Substitutions in a minibinder against phosphoglycerate mutase

The starting design was a 63-residue minibinder with three helices and an acidic loop, set against 2,3-bisphosphoglycerate-dependent phosphoglycerate mutase. All structures and binding outcomes here were predicted computationally, and none was measured.

Target sequence: MYKLVLIRHGESTWNLENRFTGWTDVDLTDTGVAQAKQAGQLLKAEGYDFDVAYTSVLKRAIRTLWHTLDEMDRTWLPVQKCWQLNERHYGALQGLNKAETAKKFGDEQVLVWRRSYDTPPPALESTDPRSEKTDRRYAGAANQVPLTECLKDTVERVVPFWNEAIAPAIQRGERVVIAAHGNSIRALIKYLDGVSDSDIVNLNIPNGIPLVYELDASLKPLRHYYLGDAEAAAKAAAAVASQGKA

Starting design: SLFEYLLIMFGSRDDDDDDDEIRELKRELREAAAELAKNGMDNKEPRRRFLKAAEKLAKKLFN

Predicted structure:
């Protein structure tokens, strides 16, 4: 039996500004940093340790991992930064305020782009200065840099990377942590648990809470759970508050 | 503290992929937290609203 740990990055500055982010390289807020530190505290308290970490090439995920590992006193851990774990690319929507976008395209159209498996947002023009094709972090993969993605496209880059790099590390006995993004984590969950196209678009993944997968020898999921027992703690506290006791 | 733990866990602003109900619950949690910070932790009504929002968020995010 193996354990895999997944962490969705903490709150970013463009979450606060209500902007579509995708591959735009924005940083964590103070709240996002606190979430990342709390993730590390939970992992340490539960006796977790790792041999290798994977993350994206976007700073909000990288810095989430750094704060998590710092709290665990594991800043020395080998870290692989992988563009294949980047968030879903939002195409021409990147940088737009969600209200501005709804004004331009209509609420229903924006919902389709946010919540469909296989309908990407409008693509960036290849000459758009927001295009990442000339960004040096992607130089070895420039022909694979998208101008837009739907979730299906994200799955198609995440799953091969899992099979080629991460799964072999786990099968060699390495304890793996991955800090990544909502849609790249959904892509991996979809593959591991065989989640349908319609169900995966509705799967909610909390920021900064470690998700643990227990895997058999063939890397099939046995179970998964979040650390911190937050549901039990919130339920118990709410029950006391409803009785009028503090 | 439990209050701080739950606020850090659930109190972030909306991500691109949060549904409308989660967004509203996070807003209620943050607003109740702000009332507690302003008026004191012994204020029963905002404390109740905070803890109920946290319970609902936990159910939706972990189930």

On the binder's first helix, Y5 and I8 lay against the target helix bearing Q35 and Q38. The following loop carried D15, D16 and D17 into a basic site formed by target R8, K98, R114 and R186. The third helix ran along the target's alanine-rich C-terminal helix, and binder F62 rested on target I209 and Y226.

The first design combined S12->N, R47->P, L51->V and K52->E, and it outperformed the start in silico. Binder N12 kept the serine's contact with target E11 and added hydrogen bonds to Q35 and N207, as suits a longer side chain that can both donate and accept. Binder P47 and E52 had no stable contacts, while V51 still touched target A237 and A238. No substitution could be credited alone, and all four passed into the current lead.

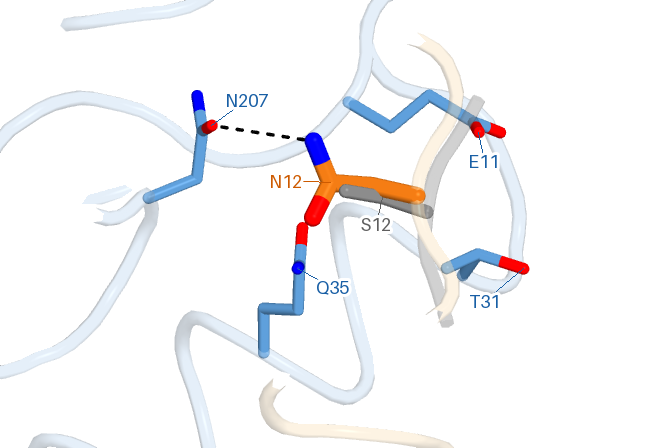
Binder S12->N beside target E11, T31, Q35 and N207, with the old side chain gray, the new one orange and target residues blue. Dashes in these pictures mark polar contacts in a single prediction; the text goes by what most predictions agree on, which may be fewer bonds.

With D15->S and V51->Y, the next design scored far below the current lead. Binder D15 had formed a salt bridge with target R8 and hydrogen bonds with H9 and N15, whereas serine made only a hydrogen bond to R8. Binder Y51 lay on target A237 and V240. Either the lost charge or the added bulk could have been responsible.

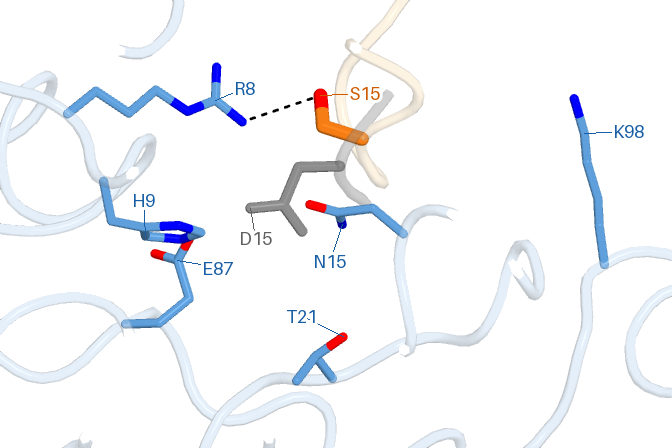
Binder D15->S among target R8, H9, N15, T21, E87 and K98.

V51->Y alone was predicted to be neutral and was not kept. Tyrosine covered target A237 and A238 just as valine had, suggesting that this surface accepts a larger side chain and that D15->S explained the preceding drop.

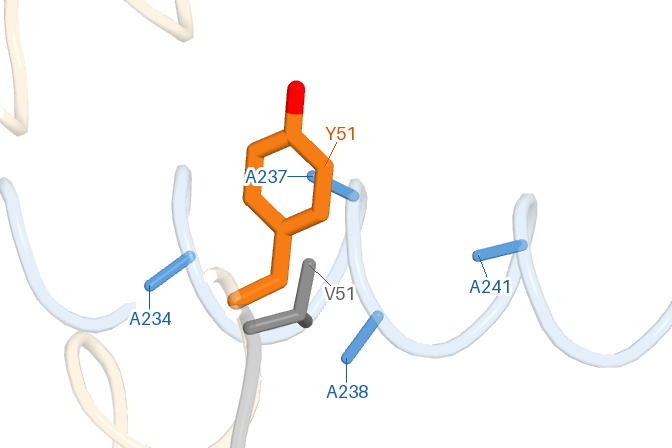
Binder V51->Y against target A234, A237, A238 and A241.

A design carrying R13->L, E45->D, P46->I and R48->V was expected to be a much weaker binder than the current lead. Binder R13 had touched target E11, N15 and L16, and binder E45 had hydrogen-bonded to the backbone of target G244. The variant could not be placed reliably on the target, so the cause remained unresolved.

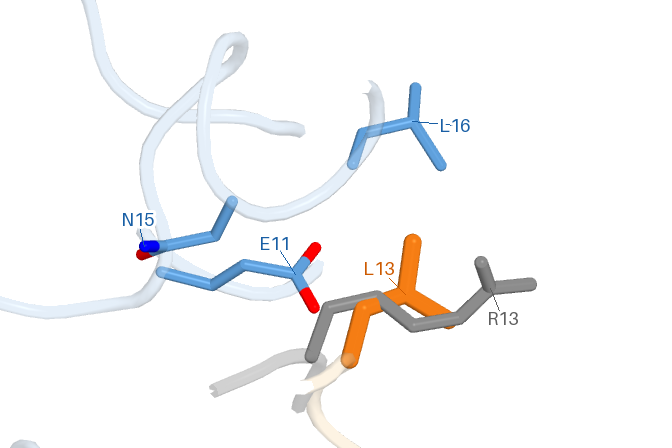
Binder R13->L near target E11, N15 and L16.

Together, D18->E and F62->L were expected to enhance affinity, and both entered the current lead. Binder residue 18 gave up a salt bridge with target R8, and its backbone hydrogen bond moved from R114 to R115. Binder L62 stayed on the hydrophobic patch of target P206, I209 and Y226 but no longer reached A230. These contacts did not readily explain the gain.

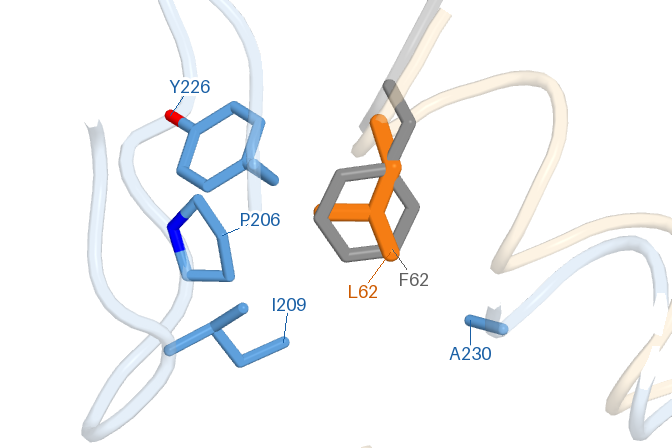
Binder F62->L beside target P206, I209, Y226 and A230.

The combination of D17->E, I22->T, E45->Q and L61->F underperformed the current lead in silico. Binder residue 17 exchanged target R114 and R115 for salt bridges with R8 and R186, but also approached E87, where like charges may have repelled. Binder T22 only grazed target N204, binder Q45 shifted from target V240 to G244, and binder F61 added contact with target P206. Their separate effects were unknown.

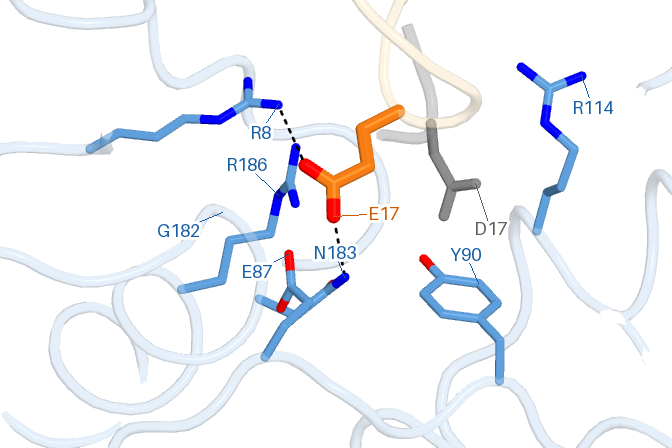
Binder D17->E among target R8, E87, R114, N183 and R186.

D14->P was predicted to be beneficial, and this design became the current lead. The aspartate's salt bridge with target R8 disappeared, and proline merely brushed target N15. However, binder D17 gained a salt bridge with target R8 and contact with R186, while binder D16 settled on target F20 and moved away from E87. Proline restricts the backbone and may have positioned the nearby acids more favorably.

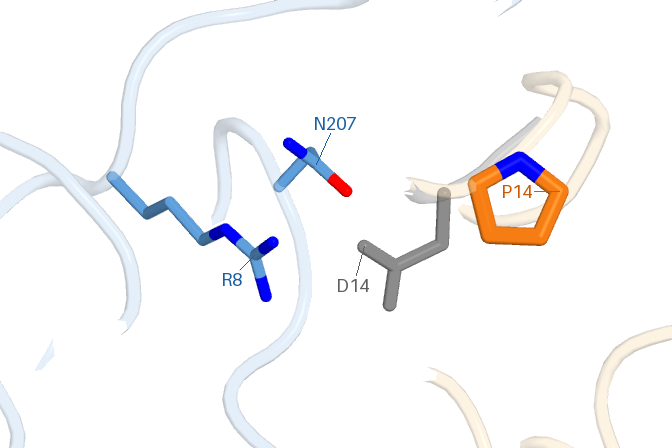
Binder D14->P near target R8 and N207.

Three reversions, N12->S, P14->D and V51->L, made alongside E55->A, scored far below the current lead. Binder S12 kept a hydrogen bond to target Q35 but lost the one to N207, and binder D14 regained its salt bridge with target R8. Binder L51 and A55 remained on the target's C-terminal helix. Losing the asparagine and proline plausibly mattered, although neither was isolated here.

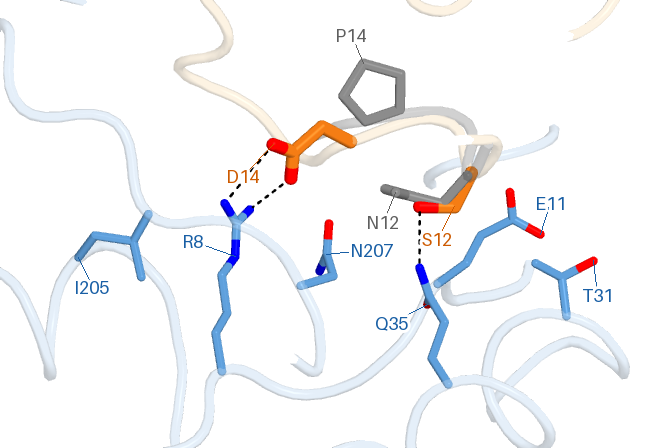
Binder N12->S and P14->D with target R8, E11, Q35 and N207.

Pairing E18->R with E55->D was expected to reduce affinity sharply. In the current lead, binder E18 made a backbone hydrogen bond to target R114, and binder E55 touched target A234. No dependable bound arrangement emerged for the variant. Arginine may have been repelled by the basic site, or aspartate may have destabilized the binder's third helix.

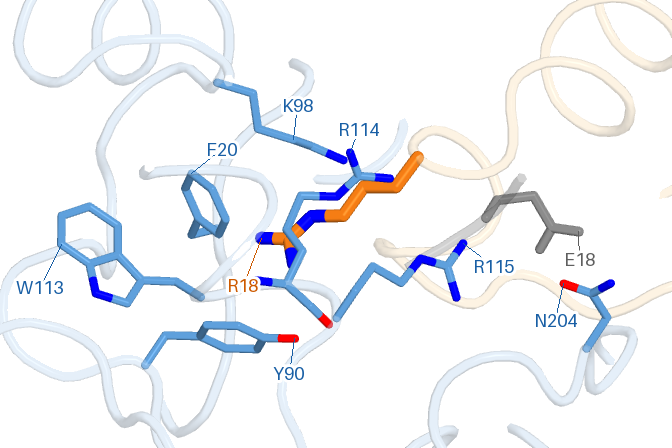
Binder E18->R, overlaid on the earlier design's pose, near target F20, K98, R114 and R115.

On its own, D15->S was predicted to be strongly deleterious, and the binder's position became uncertain. In the current lead, the aspartate formed a salt bridge with target R8 and a hydrogen bond with N15. Both designs with serine here fared poorly, suggesting that the carboxylate was valuable despite its proximity to target E87.

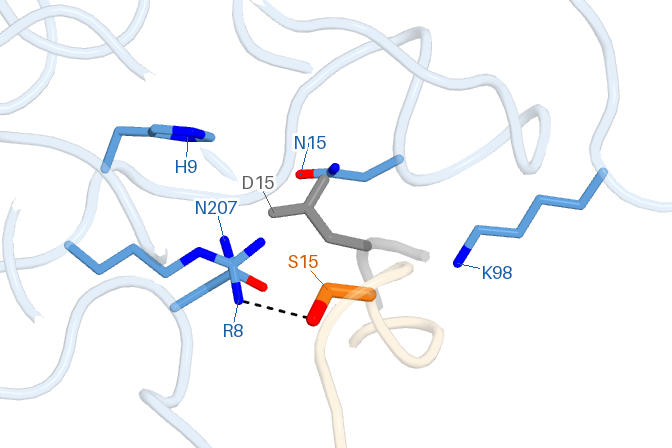
Binder D15->S beside target R8, H9, N15, K98 and N207.

The charge reversal R13->E scored about level with the current lead and was not retained. Glutamate preserved both the backbone hydrogen bond to target E11 and the packing against N15 and L16. Neither interaction requires a particular charge, which probably explains the tolerance.

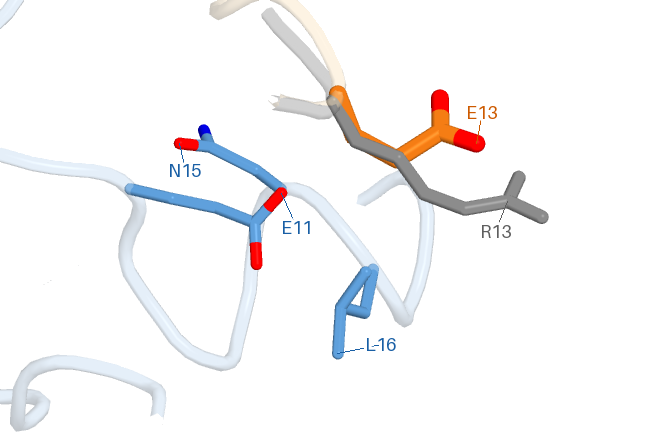
Binder R13->E against target E11, N15 and L16.

The A58->K design underperformed the current lead by a wide margin in silico. Alanine had sat against target A230 and E231, and the variant yielded no trustworthy complex. Although lysine could in principle pair with that glutamate, its long, charged side chain may have fitted poorly between the helices.

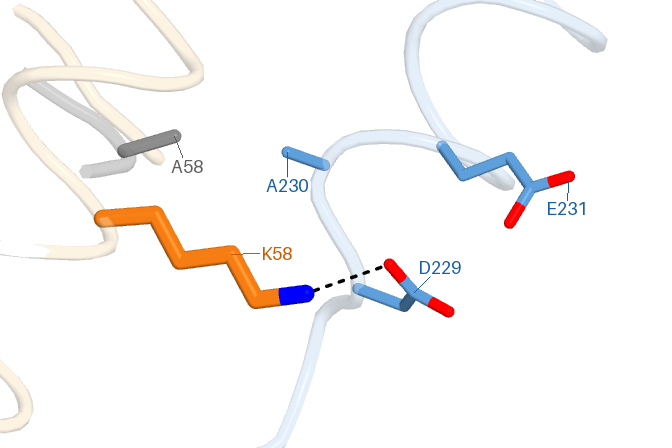
Binder A58->K next to target D229, A230 and E231.

Y5->L was expected to give a far weaker binder than the current lead. The tyrosine had nestled among target Q38, L42, G228 and A233 and hydrogen-bonded to the G228 backbone. Leucine offers neither the ring nor the hydroxyl, and either loss could explain why no clear binding mode was found.

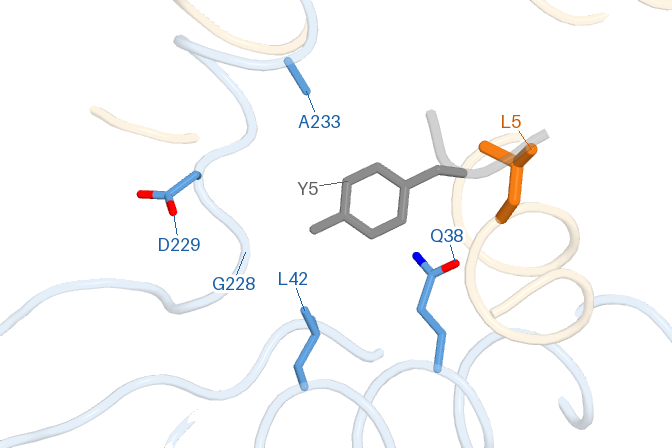
Binder Y5->L, overlaid on the earlier design's pose, among target Q38, L42, G228 and A233.

A design with K44->E and A58->I scored above the current lead and replaced it. Binder E44 touched the oppositely charged target K245, whereas lysine had lacked a consistent partner. Binder I58 kept the contacts with target A230 and E231, and binder M41 and P47 gained contacts with target V240 and A241, respectively. Neither substitution was tested alone, but position 58 evidently had room for a larger nonpolar residue, so bulk alone probably did not explain the A58->K result.

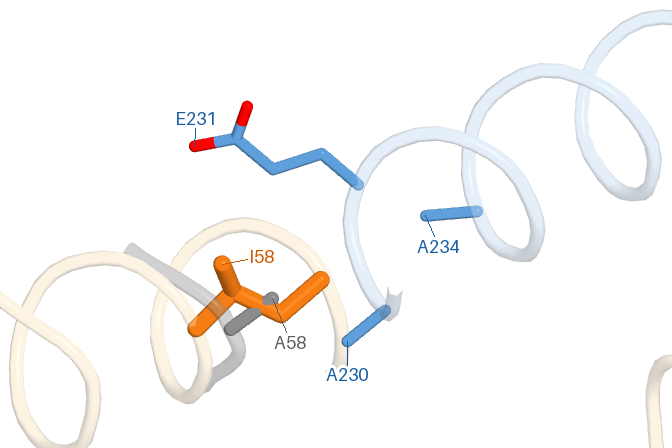
Binder A58->I next to target A230, E231 and A234.

The set L2->M, P14->I, D17->Q and D19->K was predicted to be highly deleterious relative to the current lead. Binder L2 had rested on target A233, A236 and A237, and binder D17 had formed salt bridges with target R8 and R186. Binder P14 and D19 had made only glancing contacts. The variant's placement was unreliable, but a less acidic, more flexible loop was a plausible cause.

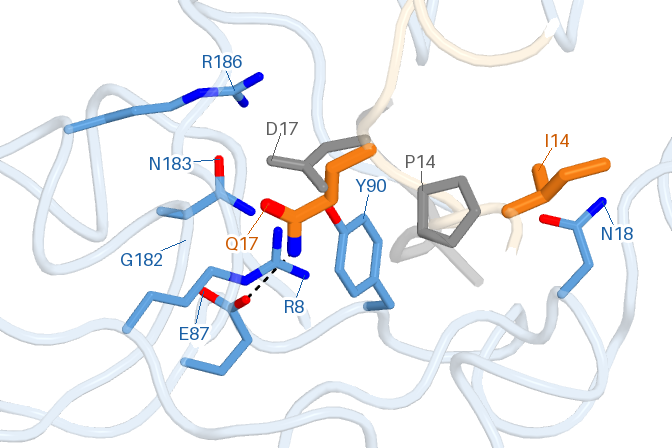
Binder D17->Q and P14->I with target R8, N18, E87, Y90 and R186.

The best design overall was the one that introduced K44->E and A58->I, and it also carried S12->N, D14->P, D18->E, R47->P, L51->V, K52->E and F62->L. It scored far above the start, and its interface was predicted with confidence.

Final design: SLFEYLLIMFGNRPDDDEDDEIRELKRELREAAAELAKNGMDNEEPPRRFVEAAEKLIKKLLN

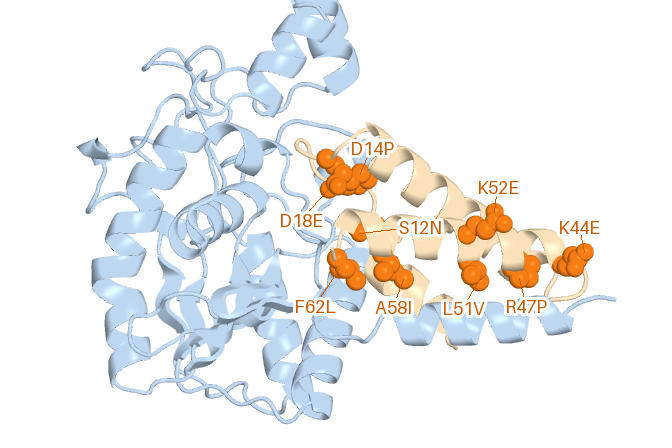
The final complex, with the target pale blue, the binder pale orange and side chains that differ from the start as orange spheres.

Against this target, the predictions favored an acidic loop held between largely nonpolar helical contacts. Binder D15, D17 and E18 supplied carboxylates to target R8, with D17 also reaching target R186, while binder P14 probably shaped the loop. Single substitutions gave the clearest support for binder Y5, P14 and D15. Evidence for a hydrogen-bonding asparagine at binder position 12 and aliphatic residues at 58 and 62 came from combined changes. Position 13 tolerated either charge, and position 51 accepted valine or tyrosine. The predictions argued against leucine at 5, serine at 15 and lysine at 58 and, less certainly, against adding positive charge at binder positions 18 and 19.